# Mutating a nanobody against a HicA family toxin

The target is a type II toxin-antitoxin system HicA family toxin from the Terrabacteria group.

Target sequence: MLRARDADRALVGKLGFEKTESHHHVYRLWLQGTLVARTFVSHGERGLSPYHIAQMARQMHLSAQEFTAAVRCPLTRQQYLELLQERIPNLEIGEE

Starting nanobody, numbered sequentially along the chain: EVQLVESGGGLVQAGGSLRLSCVASGIILIPFKNAWYRQPPGNERDWVATIEDGSTEYADSVKGRFTVSRDNAKNTLYLQMNSLEPEDTATYYCWDEMAEIWGQGTLVTVSS

Predicted structure:
Amino acid sequence: MLRARDADRALVGKLGFEKTESHHHVYRLWLQGTLVARTFVSHGERGLSPYHIAQMARQMHLSAQEFTAAVRCPLTRQQYLELLQERIPNLEIGEE
Amino acid sequence: EVQLVESGGGLVQAGGSLRLSCVASGIILIPFKNAWYRQPPGNERDWVATIEDGSTEYADSVKGRFTVSRDNAKNTLYLQMNSLEPEDTATYYCWDEMAEIWGQGTLVTVSS
């Protein structure tokens, strides 16, 4: 089972997500002015259920297995960015 | 920087059709929840349709007449409106749940 604090650390510390507080912990990834990934964790949540992992993974354009890899170890920020470029149609980097 | 821009509104006779577009910039629409709302003159904003991850939902008043869809390559949300009635007259707004932003709206007027 993945812990919410480990996901938080991976999203913010490794993958470069911006964290804000509202009714939930909200995580957003901006790439050159475009909001490309967004996900949530409820306040006080300690462990991530398989359903929640699947939801977070989808919102980050990942499979559940890839999300788990990002939280636990081998999926790097660079690898994540490469997946985003593959999976988001016409993702524009550097558009002003 | 992050914005939704609606277009495609206009004047149409009852029984006619329109397709509304909502182009997103500075935000990627997939796979998040997007919706169309409408505000009839002098009334509150009412929910019309929602799309999330391929699933769609409609208000009872538009079921069977309106279709929401998304073109992921164009980062664009659509509302196809058929069999329009005068009661459909409203300003139509595009909504993105995750960014919590609205477009500026596009006016649809259905004449009898």

All structures and outcomes here are computed, with each effect judged by comparing predicted interfaces rather than by measurement.

## Round 1: D96F

The binder's Asp96, in CDR3, forms a salt bridge with Arg38 on a target strand. Is D96F likely to hurt the interaction?

Yes, it likely does, compared with the reference (the best design so far, here the starting one). The variant cannot be placed reliably on the target. Phenylalanine has no charge to offer the arginine, which may be why.

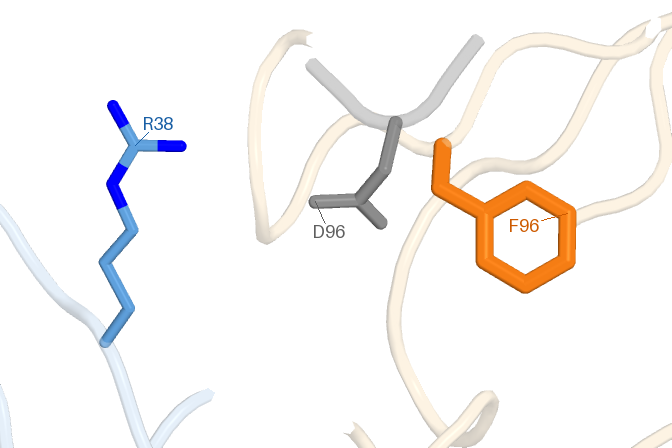
D96F beside target Arg38, with the old side chain in gray, the new one in orange and target residues in blue. Each close-up shows one of several predicted models, with close polar atoms joined by dashes; the discussion ignores those that don't recur across predictions.

## Round 2: F32Q

Phe32, in the binder's CDR1, rests against target Ala37, Arg38 and Gln59. Does F32Q make this a weaker binder?

Not weaker, just about equivalent in the prediction, so the reference is unchanged. Gln32 touches only Arg38 but hydrogen-bonds to its backbone, while binder Pro31 picks up target Gln59. These gains may offset the loss of the ring.

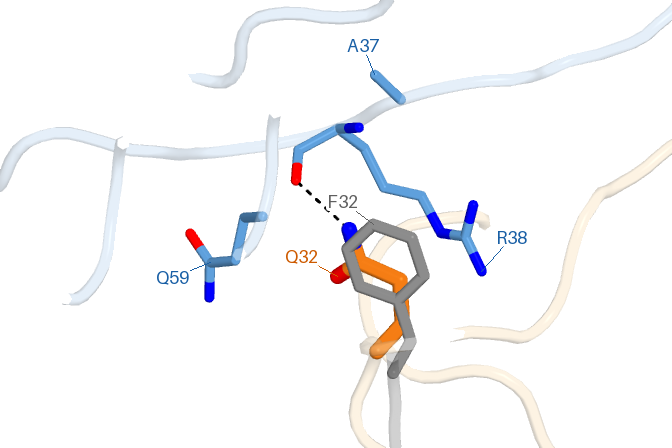
F32Q with target Ala37, Arg38 and Gln59.

## Round 3: G26L

Gly26, in the binder's CDR1, makes a main-chain hydrogen bond with the backbone of target Leu35. Does G26L render the binder less effective?

Yes, it is predicted to be less effective, and Gly26 stays. The modelled complex is too uncertain to show what leucine does.

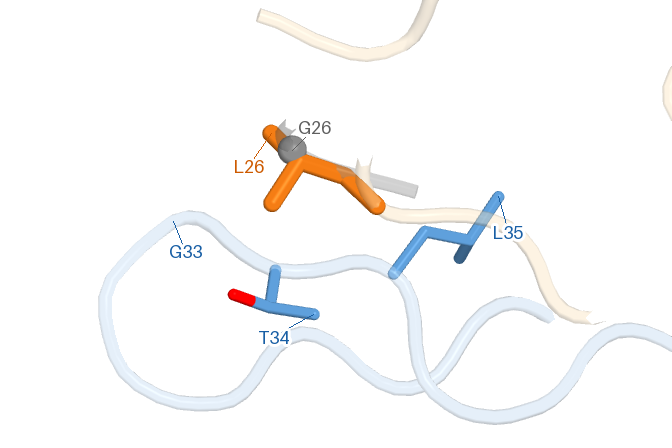
G26L with target Gly33, Thr34 and Leu35.

## Round 4: I28W

The binder's Ile28, in CDR1, nestles against target Thr34, Val36 and Ile88, and its backbone hydrogen-bonds to Leu35 and Arg38. Would I28W be expected to harm the interaction?

Yes, it probably harms it and is dropped. No dependable binding arrangement emerges. Tryptophan may be too bulky for a spot where the main chain also has to lie close to the target.

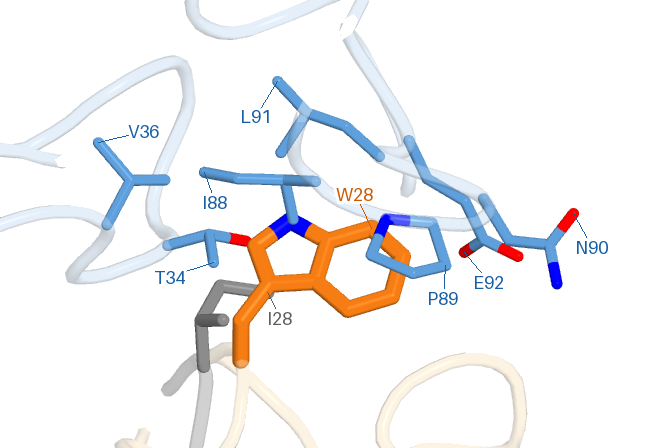
I28W, laid onto the reference pose, with target Thr34, Val36 and Ile88 through Glu92.

## Round 5: A99E

Ala99, in the binder's CDR3, only grazes target Leu35 and Arg38. Is the nanobody a weaker binder with A99E?

It is predicted to be stronger, in fact, and becomes the reference. Glu99 lies against target Arg28, Leu35 and Arg38 and forms salt bridges with both arginines. Binder Pro31 also gains contact with target Gln59. The longer, acidic side chain seems to suit a positive patch that alanine left largely unused.

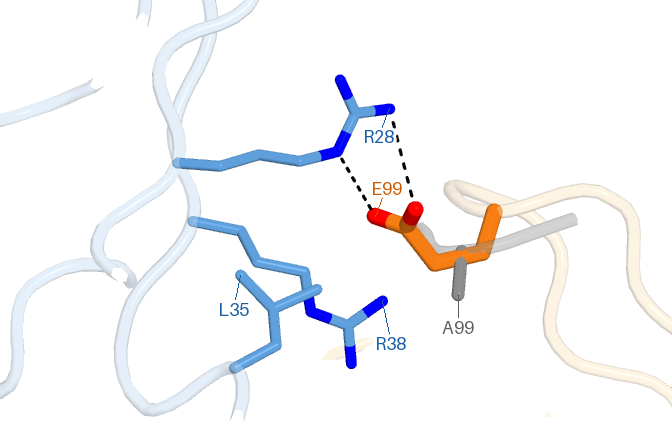
A99E with target Arg28, Leu35 and Arg38.

## Round 6: I27L

The binder's Ile27, in CDR1, leans on target Leu35 and Arg38. Does I27L leave the binder less effective?

Yes, the prediction is less favorable, so isoleucine stays. Leu27 keeps Leu35 but loses Arg38. The two residues are equally large and similarly hydrophobic, which suggests that the position of the branch matters.

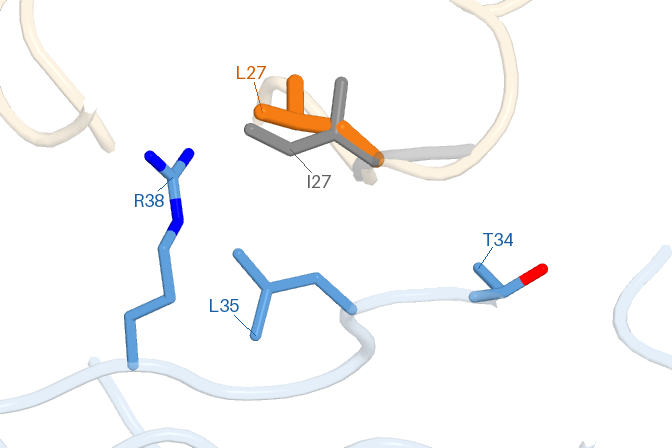
I27L with target Thr34, Leu35 and Arg38.

## Round 7: I28F

Binder Ile28 fits among target Thr34, Val36 and Ile88, with backbone bonds to Leu35 and Arg38. Is I28F likely to hurt?

Yes, it likely hurts a great deal and is discarded. As with tryptophan, the binder's position on the target becomes uncertain. A rigid, flat ring may fit poorly where a compact aliphatic group sat.

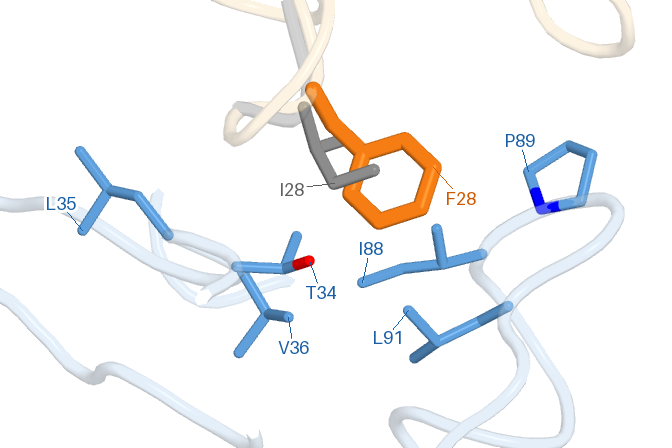
I28F, laid onto the reference pose, with target Thr34, Leu35, Val36, Ile88, Pro89 and Leu91.

## Round 8: G26S

Binder Gly26 pairs with target Leu35, backbone to backbone. Does G26S make for a weaker binder?

Yes, a much weaker one by prediction, and the reference stands. There is no trustworthy complex to inspect, so the contacts cannot explain why so small an addition costs so much.

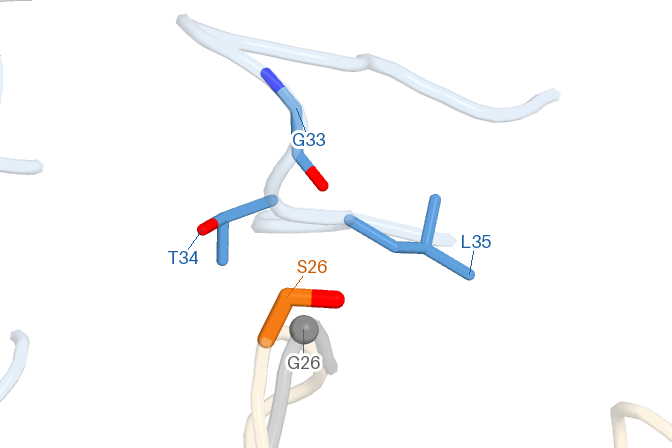
G26S, laid onto the reference pose, with target Gly33, Thr34 and Leu35.

## Round 9: D96N

Binder Asp96 pairs its negative charge with target Arg38. Does D96N make the binder less effective?

Yes, it is expected to be less effective, and aspartate is retained. Again the binder has no reliable placement. Asparagine is close to aspartate in shape but neutral, so this result and D96F together point to the charge as what matters.

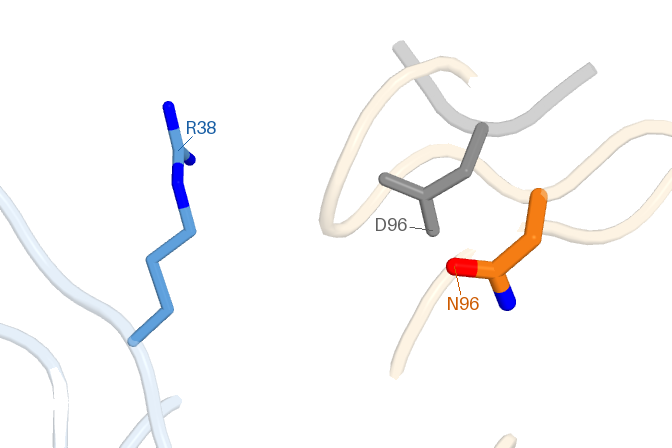
D96N beside target Arg38.

## Round 10: G26K

Binder Gly26 holds target Leu35 through the main chain alone. Is G26K likely to hurt the interaction?

No, it should actually help, and the reference now carries G26K + A99E. Lys26 keeps the same backbone bond and adds no new contact. The contacts therefore explain neither the gain nor why lysine fares so differently from leucine and serine.

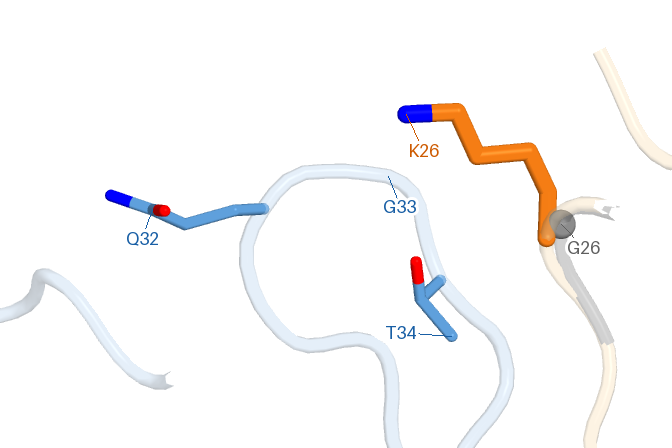
G26K with target Gln32, Gly33 and Thr34.

## Round 11: K26I

Binder Lys26 now supplies the backbone bond to target Leu35. Does K26I make this a weaker binder?

Yes, it is modelled as weaker, so lysine stays. The binder shifts, and Ile26 meets target Val36 and Ile88, with a backbone bond to His61 instead of Leu35. Binder Ile28 loses Val36 and its own bond to Leu35, moving to target Arg58 and Gln59. Binder Pro31 reaches target Phe40, and framework Val2 leaves target Trp30. Ile26 appears to take over the hydrophobic site of Ile28, at the cost of the backbone pairing.

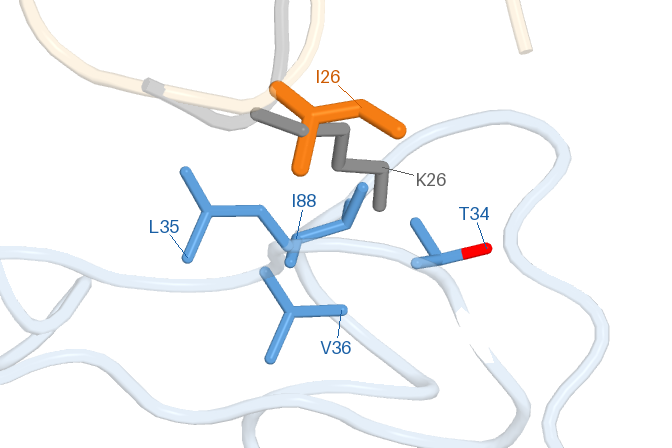
K26I, with the old binder laid onto the new pose, beside target Thr34, Leu35, Val36 and Ile88.

## Round 12: I27L

Binder Ile27, now next to Lys26, still touches target Leu35 and Arg38. Does I27L render this version less effective?

Yes, predicted binding falls again, and the mutation is set aside. This time Leu27 keeps both partners, so losing Arg38 cannot be the whole explanation for round 6. Isoleucine's branch near the backbone may give a subtly better fit or a steadier loop.

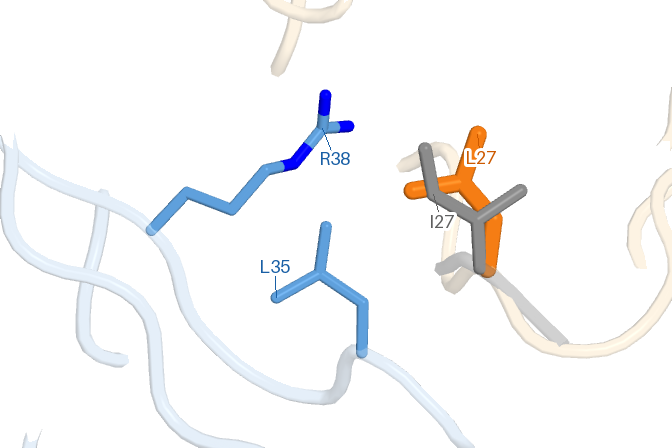
I27L with target Leu35 and Arg38.

## Round 13: P31G

Pro31, in the binder's CDR1, sits against Arg58 and Gln59 on a target helix. Would P31G be expected to hurt the interaction?

Yes, it likely does, and the reference is unchanged. Gly31 loses Arg58 and only brushes Gln59. Without a side chain, it probably offers the helix too little surface.

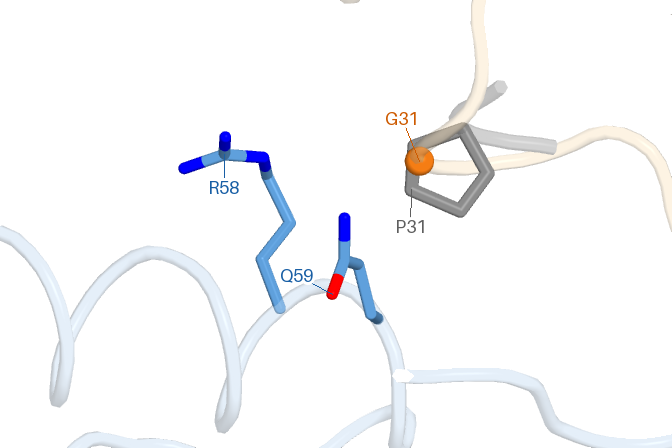
P31G with target Arg58 and Gln59.

## Round 14: P31N

Binder Pro31 touches target Arg58 and Gln59 without hydrogen-bonding to either. Is the binder weaker with P31N?

Not weaker but stronger, according to the prediction, and P31N joins the reference. Asn31 gives up Gln59 but stays against Arg58. Its backbone hydrogen-bonds to that arginine, and its side chain bonds to the arginine's backbone and to target His61. An amide, able both to donate and to accept hydrogen bonds, seems well matched to this polar site.

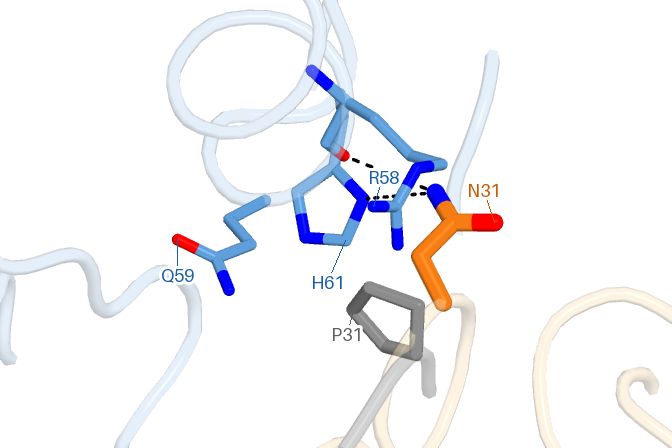
P31N with target Arg58, Gln59 and His61.

## Round 15: I28V

The side chain of binder Ile28 contacts target Thr34, Val36 and Ile88, while its backbone bonds to Leu35 and Arg38. Does I28V make the binder less effective?

No, it is predicted to be about equally effective, and the reference keeps isoleucine. Val28 loses Thr34 but preserves the other contacts, and binder Glu99 gains packing against target Arg28. A slightly shorter branched side chain apparently fills the site well enough.

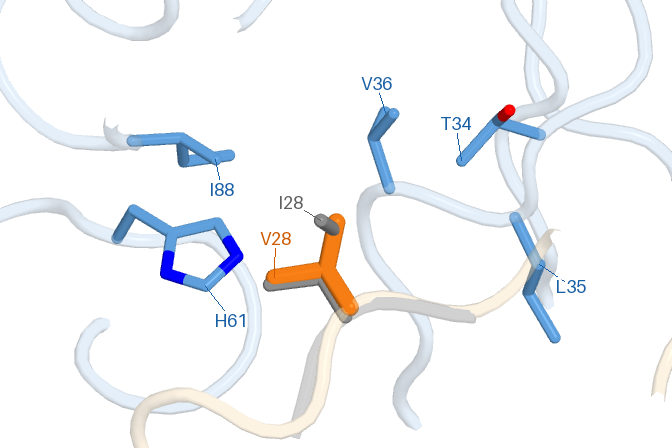
I28V with target Thr34, Leu35, Val36, His61 and Ile88.

## Round 16: I28Y

Binder Ile28 combines packing against target Thr34, Val36 and Ile88 with backbone bonds to Leu35 and Arg38. Is I28Y likely to hurt the interaction?

Yes, it likely hurts and is not kept. Tyr28 retains Thr34, Ile88 and Arg38, reaches target Leu91 and hydrogen-bonds to the backbone of Glu92, while binder Lys26 gains target Thr34. However, Val36 and the bond to Leu35 are lost. With tryptophan and phenylalanine, this suggests that rings are too large to sit here without disturbing the backbone pairing.

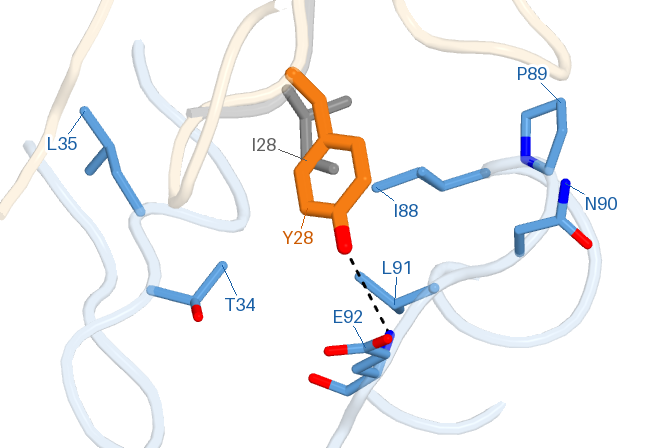
I28Y with target Thr34, Leu35 and Ile88 through Glu92.

## Round 17: M98F

Met98, in the binder's CDR3, lies along target Arg38, Thr39 and Phe40. Does M98F make this a weaker binder?

No, it is predicted to be stronger and becomes the reference. Phe98 keeps those partners and adds target Val26, although binder Glu99 loses its salt bridge to Arg38. A broad ring probably covers this strand surface better than methionine does, by enough to outweigh that loss.

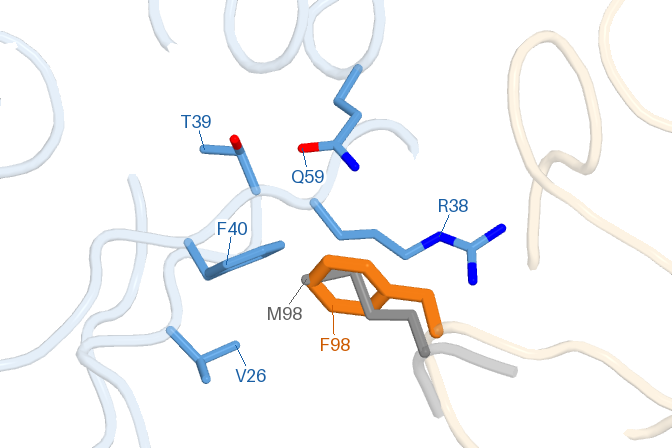
M98F with target Val26, Arg38, Thr39, Phe40 and Gln59.

## What does this target want from a binder?

The best design overall carries G26K + P31N + M98F + A99E. It is predicted to bind far better than the starting nanobody, with a confidently modelled interface.

Final sequence: EVQLVESGGGLVQAGGSLRLSCVASKIILINFKNAWYRQPPGNERDWVATIEDGSTEYADSVKGRFTVSRDNAKNTLYLQMNSLEPEDTATYYCWDEFEEIWGQGTLVTVSS

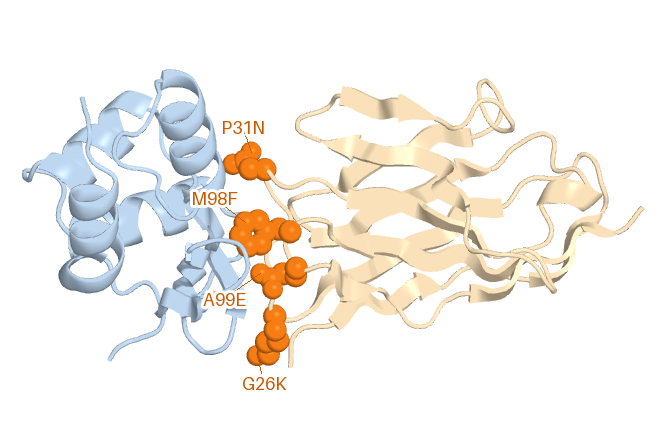
The final complex, with the target in pale blue, the binder in pale orange and side chains that differ from the start as orange spheres.

In CDR1, the predictions favor keeping binder positions 26 and 28 paired with the backbone of target Leu35. Position 28 suits isoleucine or valine against target Val36 and Ile88, and position 27 prefers isoleucine to leucine. Lysine does best of the residues tried at 26, for unclear reasons. Position 31 favors asparagine, which hydrogen-bonds to target Arg58 and His61, while 32 accepts phenylalanine or glutamine.

In CDR3, they favor acidic side chains facing the target's arginines, with Asp96 at Arg38 and Glu99 at Arg28. Between them, phenylalanine at 98 covers the patch around target Val26 and Phe40. The final model also has CDR2 residues Glu52 and Asp53 forming salt bridges with target Arg58, though neither was varied.

The predictions weigh against aromatic rings at binder position 28, losing the charge at 96, glycine at 31, and leucine, serine or isoleucine at 26.